Researcher: The target is a fibronectin type-III domain of human receptor-type tyrosine-protein phosphatase beta: KVANLEANNNGRMRSLVVSWSPPAGDWEQYRILLFNDSVVLLNITVGKEETQYVMDDTGLVPGRQYEVEVIVESGNLKNSERCQGRTVPLAVL

The starting nanobody, numbered sequentially along its chain, is: DVQLQESGGGLVQAGGSLRLSCAASGSLSDFNLSGWWRQAPGKEREFVARIDNNGQELLADSVKGRFTISIDSAENTLALQMNRLKPEDTAVYYCFAQRPDKYWGQGTQVTVSS

Modelled complex:
């Protein structure tokens, strides 16, 4: 499974930067899932060379908590890790 | 280098429909995500819709139920079907694609008259 999985808002209301460290061994690709209240909002496949994916044009809502899962895939074998991230809320006027 | 080109914009009366297309110089199947923004004069850029490379779609609340996003694999184009248009939909519409680097088109004007 990946190590150091984080989803950071970097002070942004509509953005999360998902980052991780590669697993040990051999694998083919990553699958990244984004959840809100257990509903899958994003399901993307990225290459094995990637260690980061920026989610700033994916329709995130300010102040909302999301769960991110990064799945390491190799044929039928899968290992995953999860984290949470929250966007910055709208300012109250 | 990837180039994106929008088409299908124009002038339409309120209640009408338009279909925007975005053609890519490379295969859209190579991107993790593609979608549309819009920007009206004097306003911030607004997310409209996106679709990922496993078929998950999301549309902004302001257009949900009126707009539909799709990819035409045969034509290698991203489409935005816009129905029941309102004057508030008037904007320059931009397509984008991400793999993980982002690419944007030049924009196409949509004007909805009352």
């Amino acid at each position: 499974k990946v190590a150091n999985l984080e989803a950071n808002n970097n002070g942004r209301m509509r953005s999360l930067v998902v980052s991780w460290s590669p697993p040990a061994g051999d694998w083919e690709q990553y699958r990244i899932l984004l959840f809100n209240d257990s509903v899958v909002l994003l399901n993307i496949t990225v290459g094995k060379e990637e260690t980061q994916y920026v989610m700033d044009d994916t329709g995130l809502v300010p102040g909302r908590q999301y769960e991110v899962e990064v799945i390491v895939e190799s044929g039928n074998l899968k290992n995953s890790e999860r984290c949470q991230g929250r966007t910055v809320p709208l300012a109250v006027l | 280098d990837v180039q994106l080109q929008e088409s299908g914009g124009g002038l339409v009366q309120a209640g009408g429909s338009l279909r925007l297309s975005c053609a890519a110089s490379g295969s859209l199947s190579d991107f993790n995500l593609s979608g549309w923004w819009r920007q009206a004069p004097g306003k911030e850029r607004e997310f409209v819709a996106r679709i990922d490379n496993n078929g998950q779609e999301l549309l902004a609340d302001s257009v949900k139920g009126r707009f539909t996003i799709s990819i035409d694999s045969a034509e290698n184009t991203l489409a935005l079907q816009m129905n029941r248009l309102k004057p508030e939909d008037t904007a320059v519409y931009y397509c984008f694609a991400q793999r993980p680097d982002k690419y944007w088109g030049q924009g196409t004007q949509v004007t909805v008259s009352s």

Modeller: Nothing here is measured; all structures and effects on binding are computed predictions.

Researcher: The first mutant is L33W, R50H, Q56M and K102N. In CDR1, L33 touches target T58. In CDR2, R50 hydrogen-bonds to the backbone of target L41 and T58, and Q56 lies against target L42 and N43. In CDR3, K102 forms salt bridges with target D56 and D57. What is the net effect on binding?

Modeller: A large predicted loss, with no reliable placement on the target. Histidine may be too short for arginine's hydrogen bonds, and asparagine gives up lysine's charge, but the edits can't be judged separately. The start remains the working design.

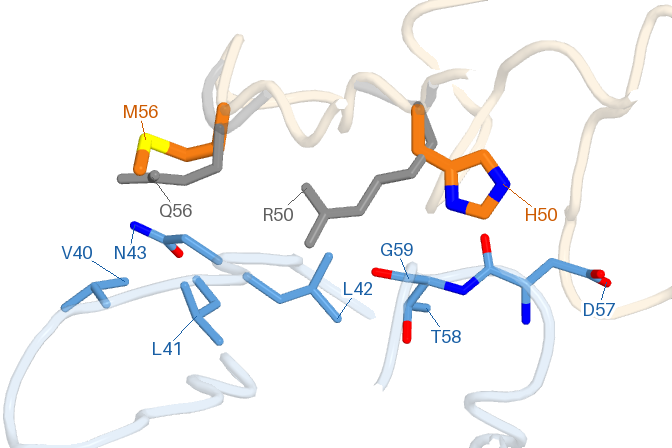
Q56M and R50H overlaid on the starting pose near target L41, L42, N43 and T58, with old side chains gray, new ones orange and target residues blue. In every panel, a dashed line is a polar contact in that particular model; the text counts only contacts that most of the models share.

Researcher: Next are N32H, Q56L and D101R. N32 touches target I44 and Y53 and hydrogen-bonds to the T45 backbone. Q56 rests on target L42 and N43, while D101 has no steady partner. Is this mutant worth pursuing?

Modeller: Yes, it's predicted to bind better and becomes the working design. H32 trades the target T45 bond for one to Y53 and also reaches V46. L56 spreads along target V40 to N43, a largely greasy stretch that plausibly suits leucine better than glutamine. R101 finds no lasting contact.

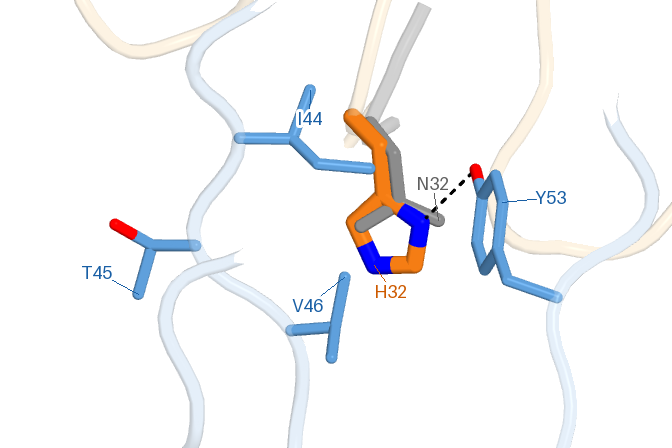
N32H beside target I44, T45, V46 and Y53.

Researcher: Consider N53K, N54T and P100D. N53 hydrogen-bonds to the target T45 backbone, N54 to target N43 and T45, and P100 sits against target E50 and Y53. Do these edits favour or disfavour binding?

Modeller: They disfavour it in the model. K53 and D100 lose touch with the target, and T54 meets target N43 without hydrogen bonds. The asparagine amides probably fit this strand better, and aspartate may be repelled by target E50.

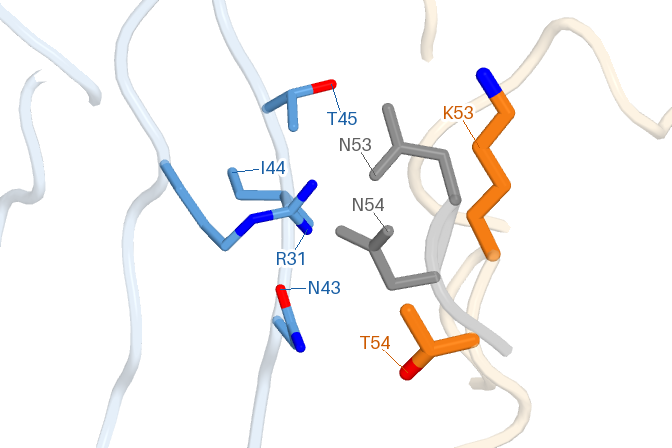
N54T and N53K near target R31, N43, I44 and T45.

Researcher: Is binding impaired by L33F, D52S and P100G? L33 only grazes target L42, I44 and T58. D52 lies along target L42 to I44, hydrogen-bonding to the N43 backbone, and P100 meets target E50 and Y53.

Modeller: Yes, severely, by prediction, and no dependable complex emerges. Serine may fall short of the strand, phenylalanine may crowd it, and glycine may loosen CDR3.

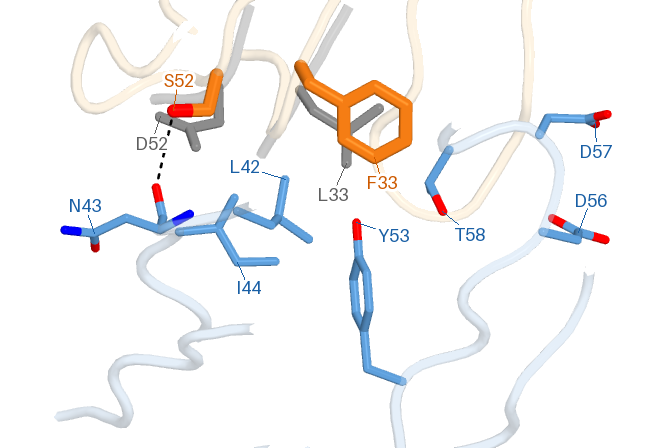
D52S and L33F near target L42, N43, I44 and T58.

Researcher: Now H32F, D52L, N53Y and L58K. H32 hydrogen-bonds to target Y53, D52 and N53 bond to the target backbone at N43 and T45, and L58 brushes target L41 and T58. What happens overall?

Modeller: Predicted binding falls sharply, and the pose is uncertain. Phenylalanine and leucine side chains can't hydrogen-bond, so the loss of polar anchors is a plausible cause.

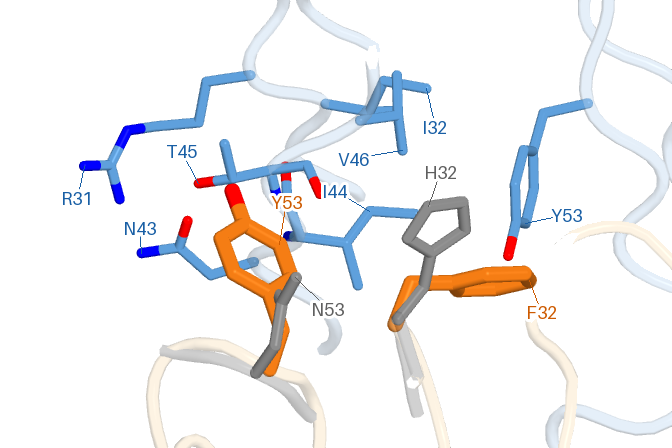
H32F and N53Y overlaid on the working design's pose near target I44, T45, V46 and Y53.

Researcher: Take N53D, N54D, L56A and K102R. The asparagines hydrogen-bond to the target's N43 to T45 stretch, L56 covers target V40 to N43, and K102 pairs with target D56 and D57. Is this one worth pursuing?

Modeller: No, it's expected to bind far worse, with no trustworthy pose. Aspartate keeps asparagine's shape but lacks the amide that donates hydrogen bonds, which could matter opposite backbone carbonyls. Alanine also removes most of leucine's hydrophobic surface.

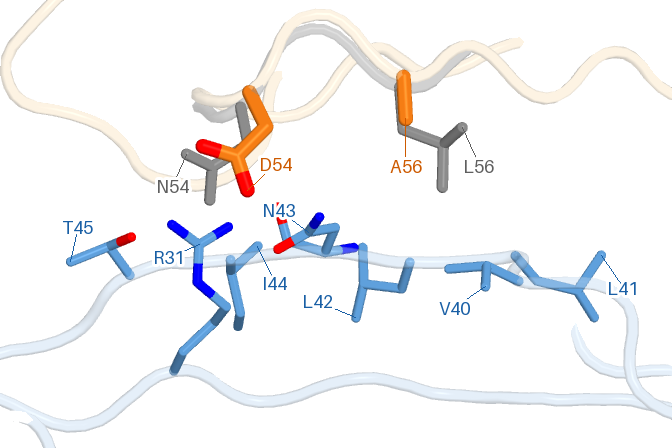
N54D and L56A overlaid on the working design's pose beside target R31 and V40 to T45.

Researcher: What about L33I, L58V, Q98K and K102T? Both leucines touch the target lightly, L33 around L42 and I44, L58 at L41 and T58. Q98 rests on target Y53 and bonds to the V54 backbone, and K102 pairs with target D56 and D57. Is binding favoured?

Modeller: It is, in the prediction, and this becomes the working design. I33 settles against target L42 and I44, and V58 against L41. K98 keeps glutamine's contacts, reaches target T58 and forms a salt bridge with D56, while T102 hydrogen-bonds to target D57. Snugger packing and the relocated positive charge may both contribute.

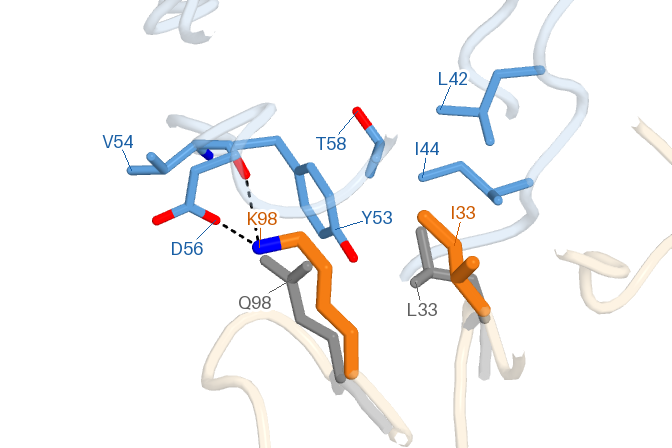
Q98K and L33I among target L42, I44, Y53, V54, D56 and T58.

Researcher: Next come V58L, K98Q and P100R. V58 touches target L41, K98 engages target Y53, V54, D56 and T58, and P100 rests on target Y53. Do these impair binding?

Modeller: Yes, the model has it weakening. R100 gains a salt bridge with target E50, but Q98 has only neutral hydrogen bonds, to target Y53 and the D56 backbone, and L58 makes just glancing contact. The reversions likely outweigh the new charge pair, so the working design keeps V58 and K98.

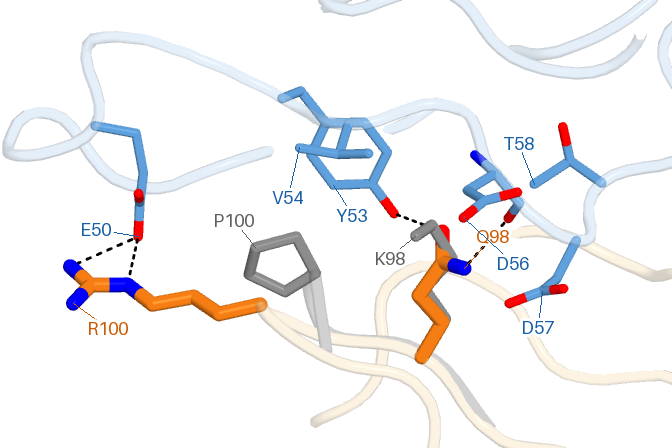
K98Q and P100R near target E50, Y53, V54 and D56.

Researcher: What is the net effect of L56Y, F96V and P100E? L56 covers target V40 to N43, F96 skims target D57, and P100 touches target Y53.

Modeller: A large computed loss. Y56 keeps target V40 and N43 but misses L41 and L42, and neither V96 nor E100 holds a contact. The ring may fit the strand poorly, and glutamate, like aspartate earlier, brings negative charge near target E50.

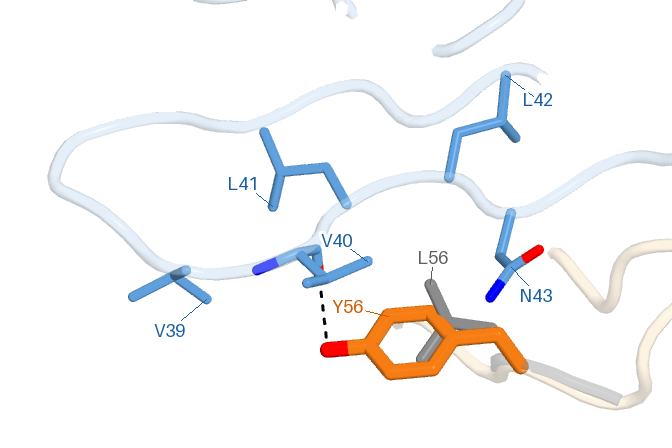
L56Y beside target V39 to N43.

Researcher: Then R50A, D52L and N53Y. All of these hydrogen-bond to target backbone: R50 at L41 and T58, D52 at N43, and N53 at T45. Is the mutant worth taking further?

Modeller: No, predicted binding is much worse and the nanobody can't be placed with confidence. Alanine and leucine can't replace those side-chain bonds, which probably hold CDR2 against the target.

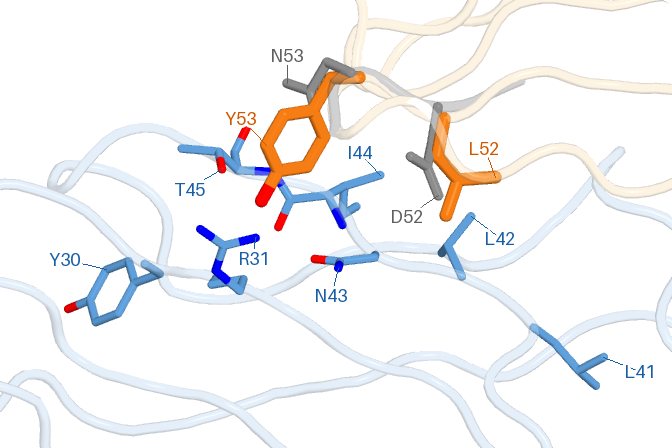
N53Y and D52L overlaid on the working design's pose beside target L41 to T45.

Researcher: Consider D30R, S34V and P100R. Neither D30 nor S34 has a steady target contact, and P100 lies on target Y53. Do they help or hinder binding?

Modeller: They help, by prediction, and all join the working design. R100 again pairs with target E50, this time with V58 and K98 in place, and the binder's R99 backbone gains a hydrogen bond to target Y53. R30 and V34 make no lasting target contact, so any contribution from them is unexplained. The salt bridge is a plausible benefit, though it isn't isolated.

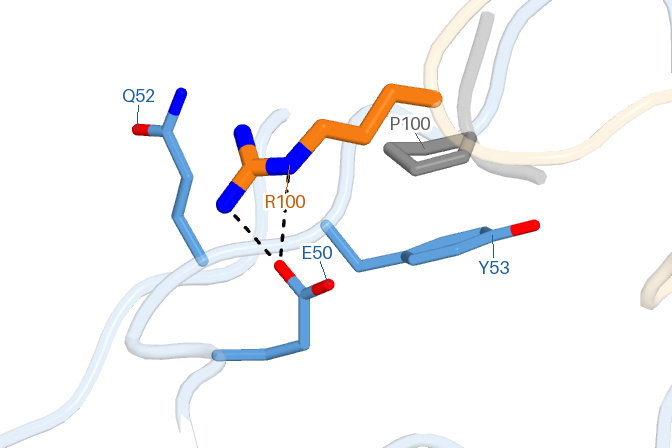
P100R near target E50, Q52 and Y53.

Researcher: Is binding impaired by D52S, N53L, R99I and R100Y? D52 and N53 bond to the target backbone at N43 and T45, R99 bonds through its own backbone to target Y53, and R100 pairs with target E50.

Modeller: Yes, the predicted drop is large. I99 keeps the backbone bond, and Y100 lies against target V46, E50 and Y53 and bonds to the G47 backbone. But S52 and L53 disengage. The added aromatic contact apparently can't repay the lost CDR2 bonds and salt bridge.

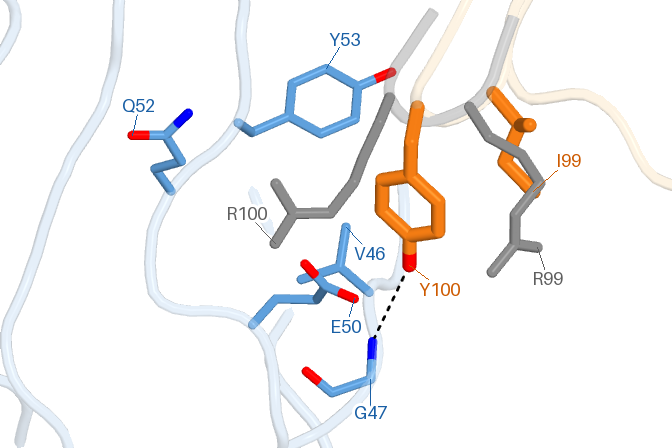
R100Y and R99I near target V46, G47, E50 and Y53.

Researcher: Now R50L, D52S, N54D and K98R. R50 bonds to target L41 and T58, D52 to target N43, and N54 to target N43 and T45. K98 pairs with target D56. What's the net result?

Modeller: A steep loss in modelled binding, without a credible pose. K98R preserves charge, so I suspect the disrupted CDR2 hydrogen bonds more, though arginine's larger tip might also fit badly.

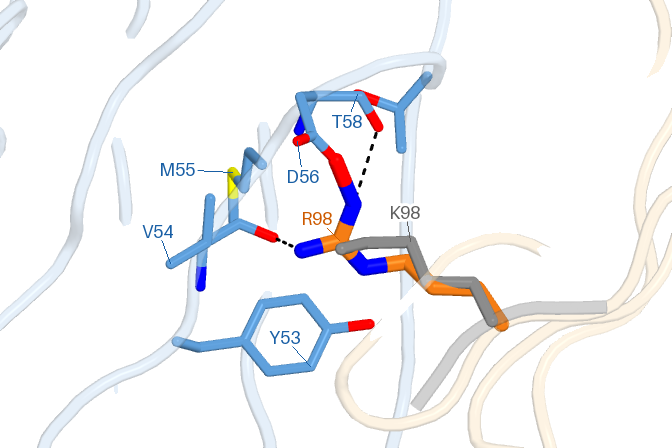
K98R near target Y53, V54, D56 and T58.

Researcher: Are I33T, D52N and T102D worth pursuing? I33 touches target L42, D52 bonds to the target N43 backbone, and T102 bonds to target D57.

Modeller: No, the mutant is predicted to bind far worse. T33 leaves target L42 and hydrogen-bonds to D57. N52 stays against the strand but loses the backbone bond, suggesting that aspartate's acceptor oxygens matter here. D102 sits close to target D56, where like charges probably repel.

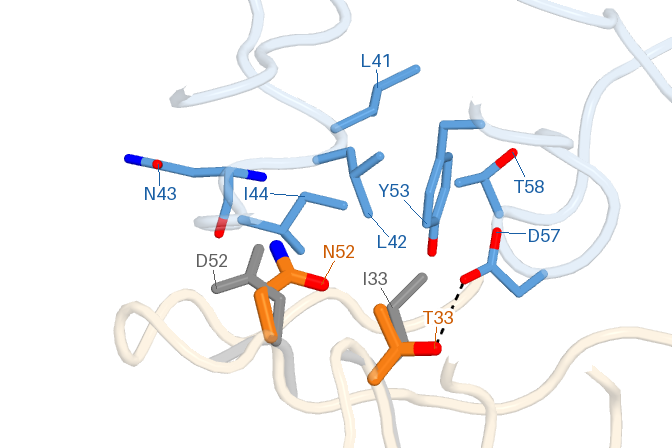
D52N and I33T near target L42, N43, I44 and D57.

Researcher: Take H32N, N53Q, L56Q and K98E. H32 meets target I44, V46 and Y53, N53 bonds to the target T45 backbone, L56 covers target V40 to N43, and K98 pairs with target D56. Is binding favoured or disfavoured?

Modeller: Strongly disfavoured, in the model. N32 keeps only target I44, Q53 bonds to target T45 but no longer to its backbone, and Q56 loses target N43. E98 bonds to target Y53 but forfeits the salt bridge. Reversing charge beside an acidic patch likely adds to the cost of thinner packing.

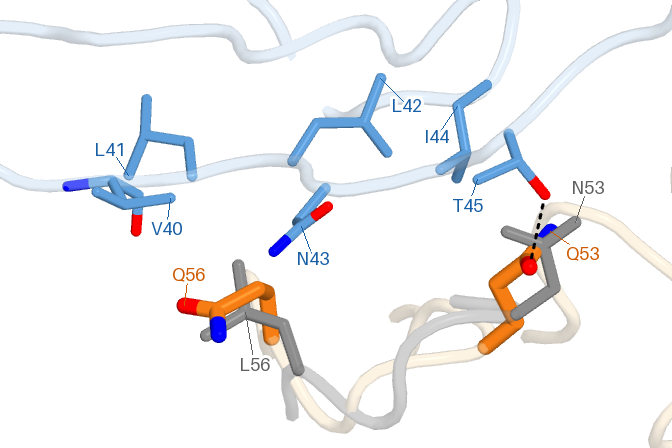
L56Q and N53Q along target V40 to T45.

Researcher: Do R50K, N53F and F96Y impair binding? R50 bonds to the target backbone at L41 and T58, N53 does so at T45, and F96 lightly touches target D57.

Modeller: Yes, heavily, according to the prediction. K50 holds target L41 but not T58, and F53 touches target I44 and T45 without a hydrogen bond. Y96 gains a bond to the target D57 backbone, while the binder's W37 loses its own. Charge alone seems insufficient at position 50, where arginine's forked tip can bridge separate sites.

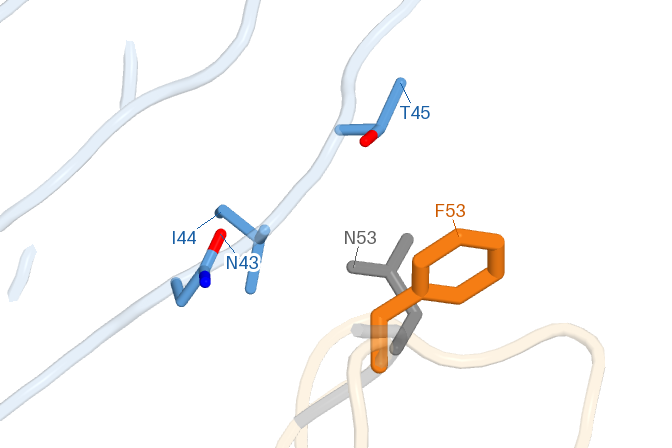
N53F beside target N43, I44 and T45.

Researcher: And R50E, D52K and F96L? R50 bonds to the target backbone at L41 and T58, D52 at N43, and F96 grazes target D57. What is the net effect?

Modeller: A large predicted loss, with no settled pose. The charge reversals exchange hydrogen-bond donor and acceptor roles, probably mismatching the target backbone.

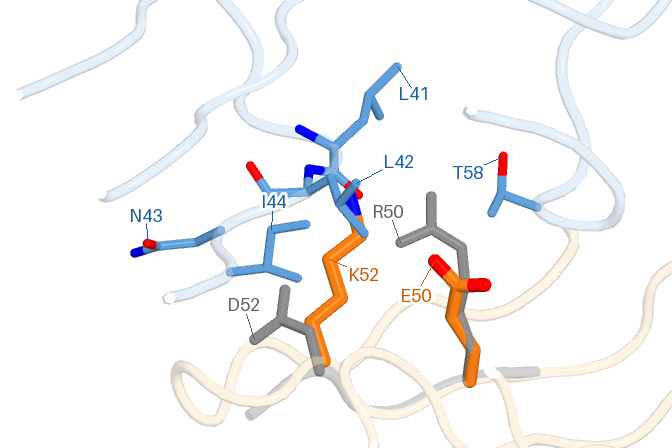
D52K and R50E overlaid on the working design's pose near target L41 to I44 and T58.

Researcher: Which design comes out best overall?

Modeller: The one carrying D30R, N32H, L33I, S34V, Q56L, L58V, Q98K, P100R, D101R and K102T. It has a confidently modelled interface and is predicted to bind far better than the start. Its sequence is: DVQLQESGGGLVQAGGSLRLSCAASGSLSRFHIVGWWRQAPGKEREFVARIDNNGLEVLADSVKGRFTISIDSAENTLALQMNRLKPEDTAVYYCFAKRRRTYWGQGTQVTVSS

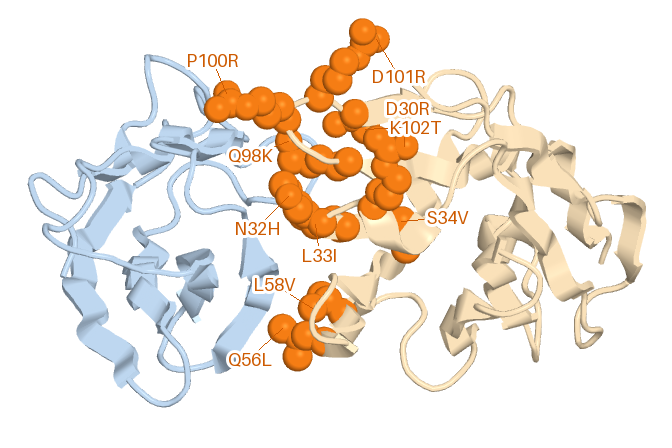
The final complex, with the target pale blue, the binder pale orange and side chains that differ from the start as orange spheres.

Researcher: So what does this target want from a binder?

Modeller: The predictions favour a polar CDR2 core. The binder's R50 bridges the target backbone at L41 and T58, while D52, N53 and N54 hydrogen-bond along target N43 to T45. Every mutant altering this core fares worse, although edits always come in groups, so individual roles are inferred.

Around it they favour moderately sized hydrophobic side chains, I33, L56 and V58, against target V40 to L42, with H32 supplying a ring and a hydrogen bond at target Y53. In CDR3 they favour positive charges at 98 and 100, facing target D56 and E50, and a small polar T102 at target D57. The framework also takes part, with W37 and F47 around target D57 and G59, and E44 pairing with target R14.

The predictions argue against acidic residues at binder positions 98, 100 and 102, and against replacing the core's hydrogen-bonding side chains, whether with bulky hydrophobic ones or with close chemical relatives.